Client: The target is a 2Fe-2S ferredoxin from Cyanophyceae, with this sequence: MQSNSGIKVLICCNRTCRKSGSSRIFEIFKTNPIPEVEVIKVGCLGECGNGPMVLILPEEIWYWQVQPDEVSMIIQKHLRGHSPIKTMLYPKFHHN

The starting antibody Fv is: VH: QVQLQESGPGLVKPSETLSLTCTVSGFSVSRADWHWVRQAPGKGLEWLGVITDSGNTYYNTPFTSRLTISVDTSKNQFSLKLSSVTAADTAVYYCARESQYYLDHWGQGTLVTVSS VL: EIVLTQSPDFQSVTPKEKVTITCRASQSDVLPAHWYQQKPDQSPKLLIKHIYALASGIPSRFSGSGSGTDFTLTINSLEAEDAATYYCQQLLGNTLTFGQGTKLEIK

Consultant: All the structures and outcomes we discuss are computed predictions, and none has been checked by experiment.

Client: Numbering each chain sequentially, the first design is VH Asp33Tyr. This CDR-H1 aspartate has no lasting contact with the target. What does the substitution do?

Consultant: It is predicted to be tolerated, with essentially no change. Tyrosine finds no steady partner either, which probably explains why the swap matters so little. The starting design remains the parent, the one we build on and compare against.

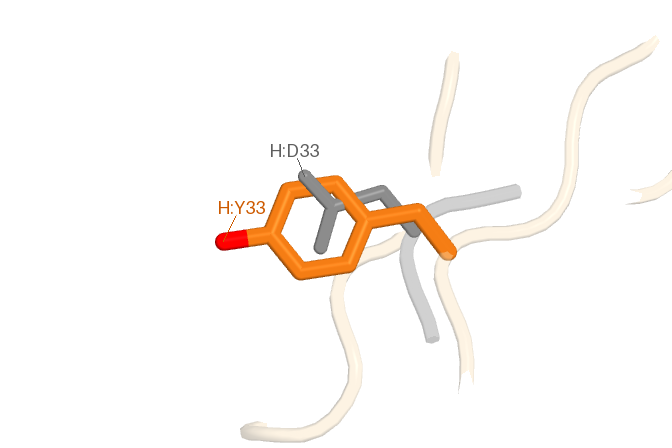
VH Asp33Tyr, with the old side chain gray and the new one orange; target residues are blue in close-ups, but none is near enough to appear here. The close-ups each come from a single predicted structure, whose polar contacts are dashed; the text goes by what most predictions agree on, which may be fewer bonds.

Client: What about VH Gln100Lys in CDR-H3? The glutamine rests against target Glu60, Trp62 and Phe93, and hydrogen-bonds to that tryptophan.

Consultant: That is predicted to be severely damaging, and no reliable binding arrangement emerges. Lysine might look attractive beside a glutamate, but it cannot accept a hydrogen bond as glutamine can. The site may need the neutral amide.

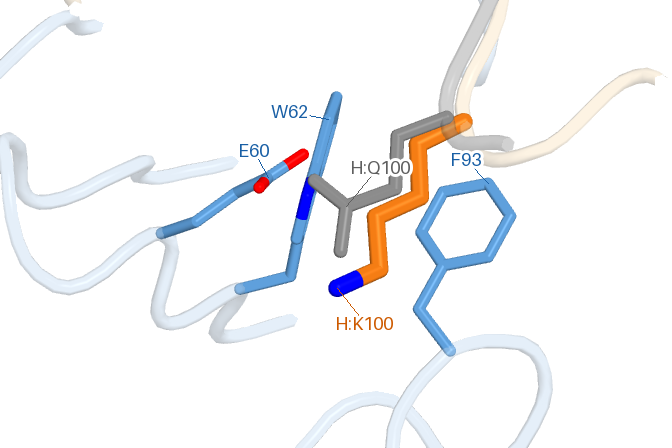
VH Gln100Lys with target Glu60, Trp62 and Phe93.

Client: VH Tyr102, in the same loop, hydrogen-bonds to target Glu60. How does VH Tyr102Phe fare?

Consultant: The prediction is that it is highly damaging, leaving the antibody's placement uncertain. Phenylalanine keeps the ring but lacks the hydroxyl, so losing the bond or the polarity may be costly in this parent. That explanation is only tentative.

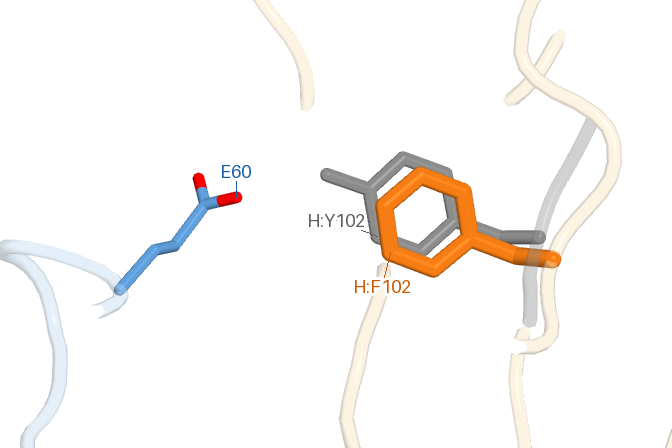
VH Tyr102Phe beside target Glu60.

Client: Next is VH Tyr101Trp + VL Lys49Ser. The CDR-H3 tyrosine touches target Gly46, Glu47, Trp62 and Phe93, with hydrogen bonds to Glu47 and the Gly46 backbone. The framework lysine forms a salt bridge with target Glu60.

Consultant: Together they are predicted to be very damaging, and the complex cannot be modelled with confidence. Tryptophan could crowd the target loop, while serine gives up the charge pairing. Either or both could be responsible.

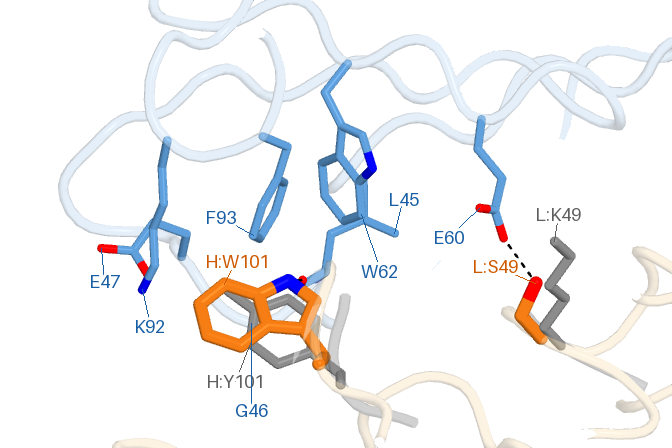
VH Tyr101Trp + VL Lys49Ser, with target residues including Gly46, Glu47, Glu60 and Trp62.

Client: And VH Tyr102Arg + VL Leu31Asp? The tyrosine bonds to target Glu60, and the CDR-L1 leucine lies along target Cys44, Leu45 and Gly46.

Consultant: This pair is also predicted to be strongly damaging, with no trustworthy structure to inspect. Aspartate may be a poor match for that uncharged stretch, and arginine may not substitute for an aromatic ring, but their effects cannot be separated.

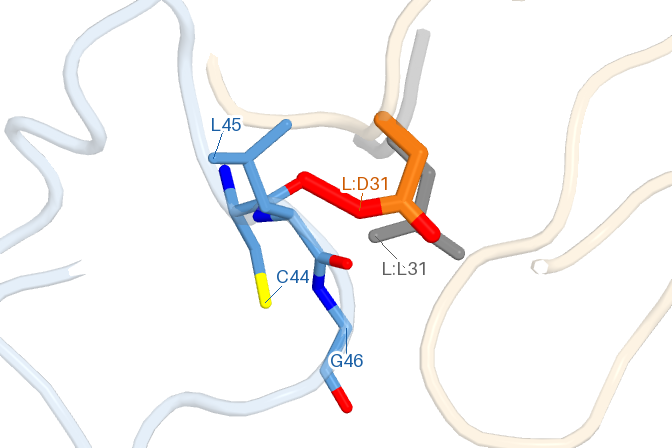
The VL Leu31Asp substitution with target Cys44, Leu45 and Gly46.

Client: What happens with VH Tyr101Pro? It replaces the ring that sits against target Gly46, Glu47, Trp62 and Phe93.

Consultant: Proline there is predicted to be damaging. Its contacts are unclear because no dependable pose is found. It has no side-chain hydrogen-bonding group and restricts the backbone, so it probably cannot engage the target loop as tyrosine does.

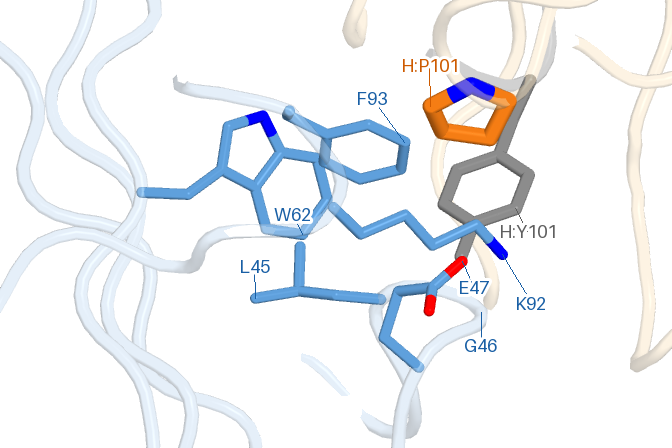
VH Tyr101Pro amid target residues including Gly46, Glu47, Trp62 and Phe93.

Client: How about VL Leu31Pro? It replaces the leucine lying against target Cys44, Leu45 and Gly46.

Consultant: This is predicted to be highly advantageous, and it becomes the parent. Proline keeps only the contact with target Cys44, while VL Asp29 now reaches target Asn14. Since the new side chain touches less of the target, the benefit may come from holding CDR-L1 in a suitable shape.

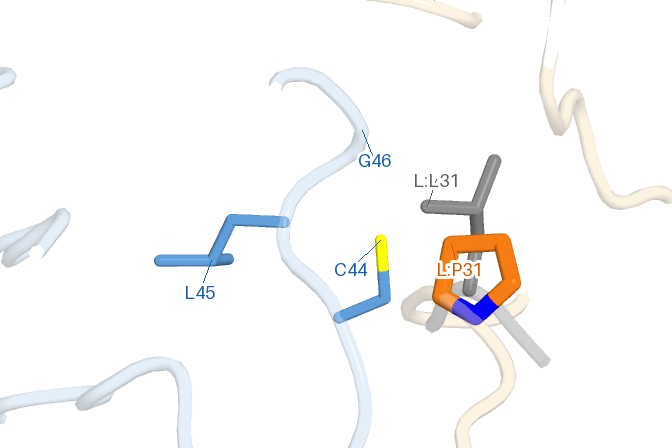
VL Leu31Pro with target Cys44, Leu45 and Gly46.

Client: VL Pro31 now sits against target Cys44. What does VL Pro31Tyr do?

Consultant: A severely damaging effect is predicted. Tyrosine still meets target Cys44, and VH Tyr102 gains packing against target Glu60, but VL Asp29 loses target Asn14. Touching the cysteine is apparently not enough, which fits a role for proline in shaping the loop.

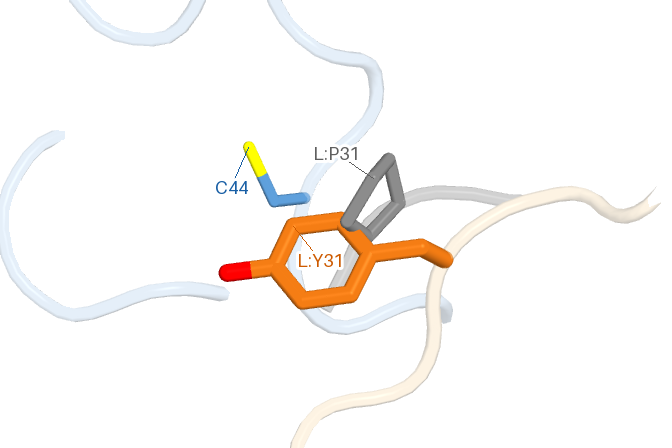
VL Pro31Tyr beside target Cys44.

Client: Its neighbor, VL Val30, makes a backbone-to-backbone hydrogen bond with target Cys44. What about VL Val30Leu?

Consultant: It is predicted to be damaging. Leucine only grazes target Cys44, without that bond. Valine branches close to the backbone and favors an extended conformation, so it may help align the main chain. Even a backbone contact can depend on the side chain.

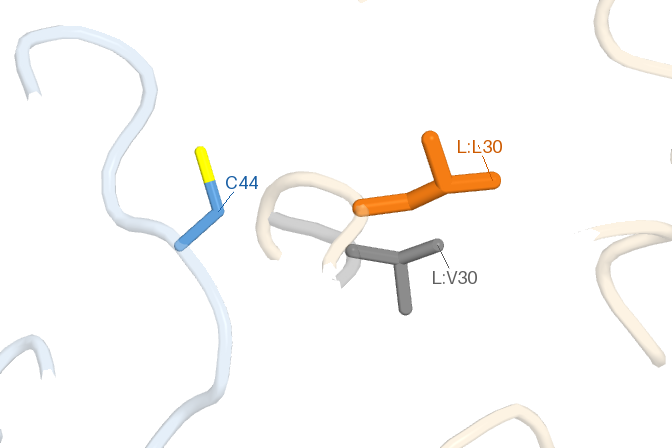
VL Val30Leu beside target Cys44.

Client: Take VH Gln100Leu, at the glutamine that contacts target Glu60 and Phe93 and bonds to target Trp62. How does that compare?

Consultant: Against the parent, it is predicted to be strongly damaging, and no convincing complex forms in the model. Leucine is roughly the same size but nonpolar. With lysine also faring badly, the amide's hydrogen bonding seems more important than simply filling the space.

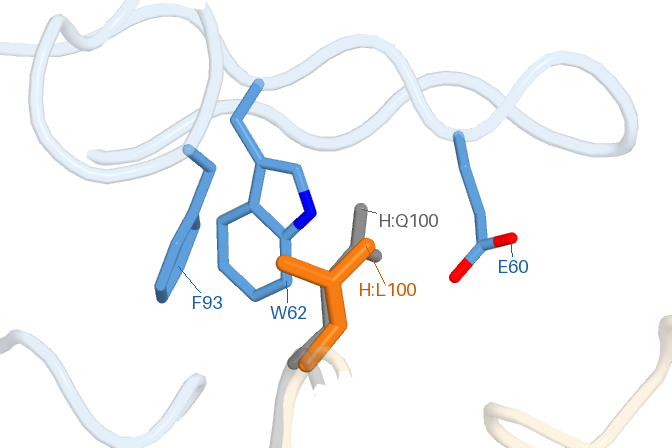
VH Gln100Leu with target Glu60, Trp62 and Phe93.

Client: What of VL Pro31Ile, again replacing the proline against target Cys44?

Consultant: Isoleucine is predicted to be damaging. It just brushes target Cys44, and the contact between VL Asp29 and target Asn14 disappears. VL Val30 picks up target Val42 and a backbone hydrogen bond with target Gly43, suggesting that the loop settles differently without proline, though to no overall benefit.

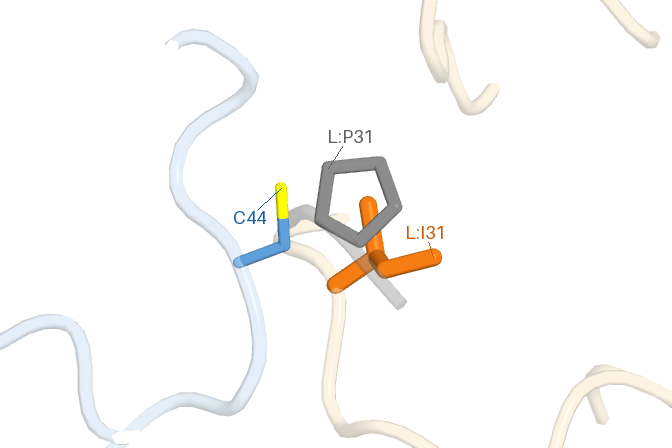
VL Pro31Ile beside target Cys44.

Client: Next comes VL Ala53Val + VL Gly93Asp. In this parent, the CDR-L2 alanine hardly reaches target Leu57, and the CDR-L3 glycine has no persistent contact.

Consultant: The combination is predicted to be advantageous, and both substitutions join VL Pro31 in the parent. Valine nestles against target Leu57 and Pro58, while the aspartate has no steady partner. VL His50 gains packing and a hydrogen bond with target Glu60, and VL Tyr52 loses target Leu10 and Leu57. Better filling of a nonpolar patch is plausible, but neither substitution appears alone, so neither can take the credit.

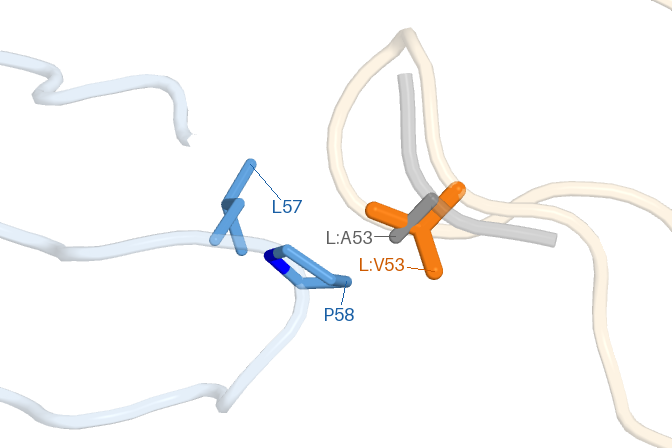
The VL Ala53Val substitution with target Leu57 and Pro58.

Client: VL Tyr52, in CDR-L2, still lies against target Lys8 and Ile40, both in strands. What does VL Tyr52Leu give?

Consultant: A design in which the change is predicted to be damaging. Leucine keeps target Lys8 but loses Ile40, and VH Tyr101 loses its packing and hydrogen bond with target Glu47. The broad ring probably spans the strand surface better and may help orient the whole Fv.

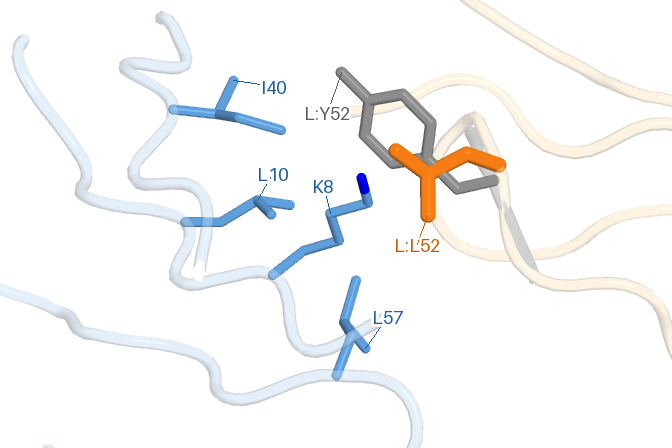
VL Tyr52Leu with target Lys8, Leu10, Ile40 and Leu57.

Client: VL Pro32, in CDR-L1, rests on target Leu45. How does VL Pro32Ser do?

Consultant: It is predicted to be very damaging. Serine leaves target Leu45 and only skims Cys44. VL Val30 loses its backbone bond to that cysteine, and VL His50 lets go of target Glu60. A new salt bridge from VH Asp33 to target Lys92, and packing of VH Tyr101 against target Leu45, do not compensate. This proline likely supplies both a nonpolar surface and loop rigidity.

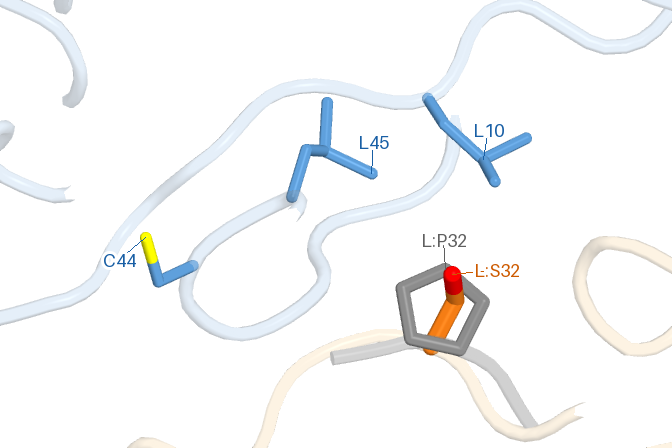
VL Pro32Ser with target Leu10, Cys44 and Leu45.

Client: Consider VH Gln100Val + VL Val53Phe. The glutamine engages target Glu60, Trp62 and Phe93, and the VL valine covers target Leu57 and Pro58.

Consultant: The pair is predicted to be severely damaging, and its geometry is too uncertain to describe. Removing the amide fits the earlier results at VH position 100. Phenylalanine might also be too bulky, but this design cannot establish that.

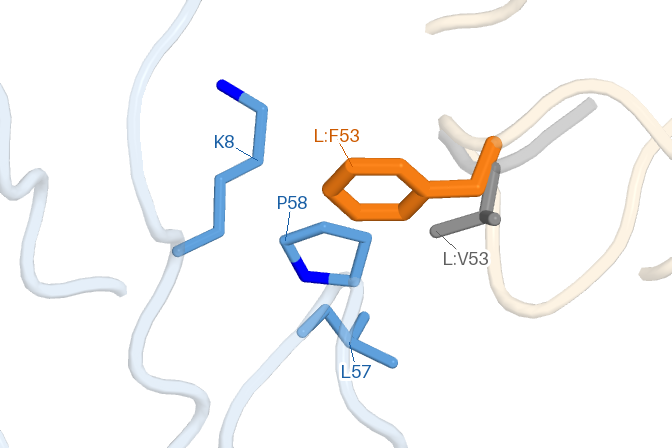
The VL Val53Phe substitution with target Lys8, Leu57 and Pro58.

Client: What about VH Tyr102Glu, at the tyrosine that hydrogen-bonds to target Glu60?

Consultant: That is predicted to be tolerated, about level with the parent, which keeps its tyrosine. Glutamate makes no lasting contact. Target Glu60 also loses its packing with VH Gln100 and its bond to VL His50, while VH Asp33 gains a salt bridge to target Lys92 that may offset this. So the tyrosine's bond seems dispensable here. The contacts do not explain why phenylalanine fares so much worse, although that design has a different parent.

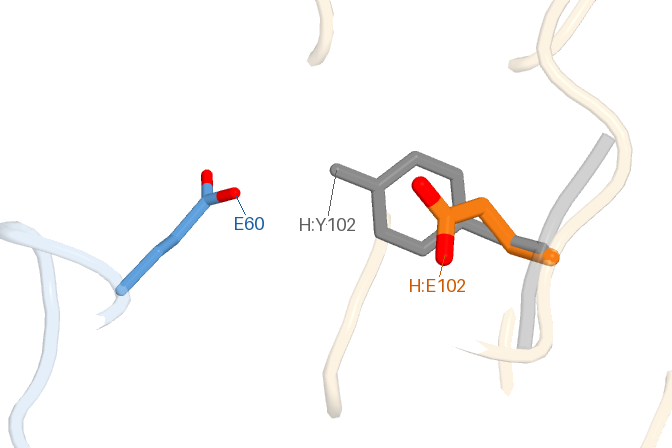
VH Tyr102Glu beside target Glu60.

Client: And VH Tyr101His? In this parent, the tyrosine touches target Gly46, Glu47, Trp62 and Phe93, and hydrogen-bonds to that glutamate.

Consultant: Histidine is predicted to be advantageous and is carried forward. It retains target Gly46, Glu47 and Phe93, including the glutamate bond, and adds a hydrogen bond to the backbone of target Leu45. Both this position and VL His50 lose contact with target Trp62. A compact ring with polar nitrogens may suit the target loop better, offering bonds that proline cannot.

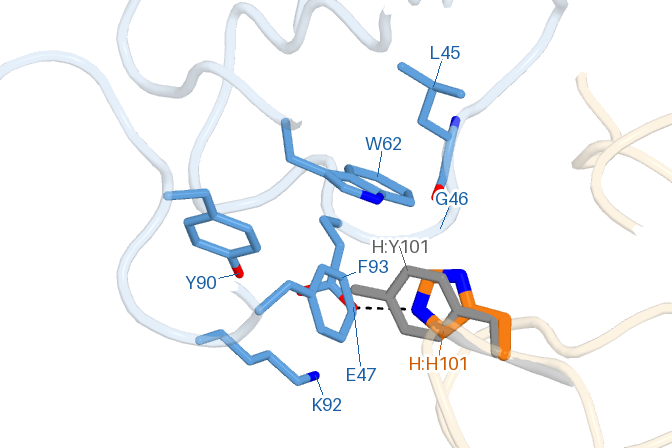
VH Tyr101His with target residues including Leu45, Gly46, Glu47, Trp62 and Phe93.

Client: Which design comes out best overall?

Consultant: The one carrying VH Tyr101His + VL Leu31Pro + VL Ala53Val + VL Gly93Asp. Relative to the start, the set is predicted to be highly advantageous, and its interface is modelled with confidence. Its sequence is: VH: QVQLQESGPGLVKPSETLSLTCTVSGFSVSRADWHWVRQAPGKGLEWLGVITDSGNTYYNTPFTSRLTISVDTSKNQFSLKLSSVTAADTAVYYCARESQHYLDHWGQGTLVTVSS VL: EIVLTQSPDFQSVTPKEKVTITCRASQSDVPPAHWYQQKPDQSPKLLIKHIYVLASGIPSRFSGSGSGTDFTLTINSLEAEDAATYYCQQLLDNTLTFGQGTKLEIK

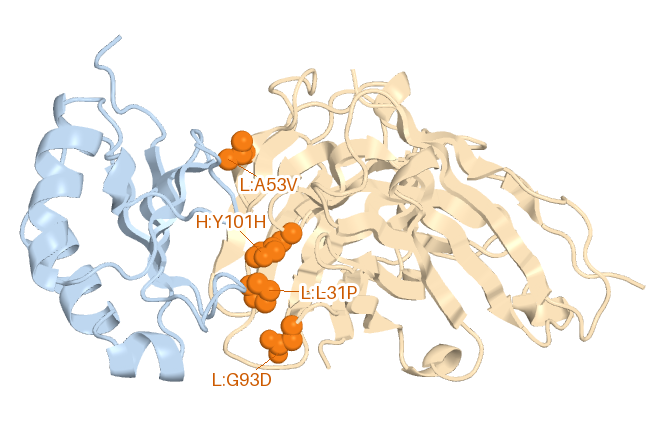
The whole final complex, with the target pale blue, the binder pale orange and the side chains that differ from the start as orange spheres.

Client: What does this target want from a binder?

Consultant: In CDR-H3, the predictions favor side chains that both pack and hydrogen-bond: VH Gln100 against target Glu60, Trp62 and Phe93, and the small polar ring of VH His101 at the target loop from Leu45 to Glu47. Target Glu60 also pairs with the positive VL Lys49 and bonds to VL His50 and VH Tyr102, where glutamate is tolerated in place of the tyrosine.

In CDR-L1, they favor VL Pro31 and Pro32, probably for loop shape, with VL Val30 bonding to the backbone of target Cys44. In CDR-L2, they favor an aromatic VL Tyr52 over target Lys8 and Ile40. The small nonpolar VL Val53 fits target Leu57 and Pro58, though its benefit is seen only alongside VL Asp93.

They argue against replacing VH Gln100, VL Val30 or either CDR-L1 proline, and against VH Pro101, VH Phe102 and VL Leu52. Substitutions seen only in damaging pairs, such as VL Lys49Ser, deserve caution, but their individual effects remain unknown.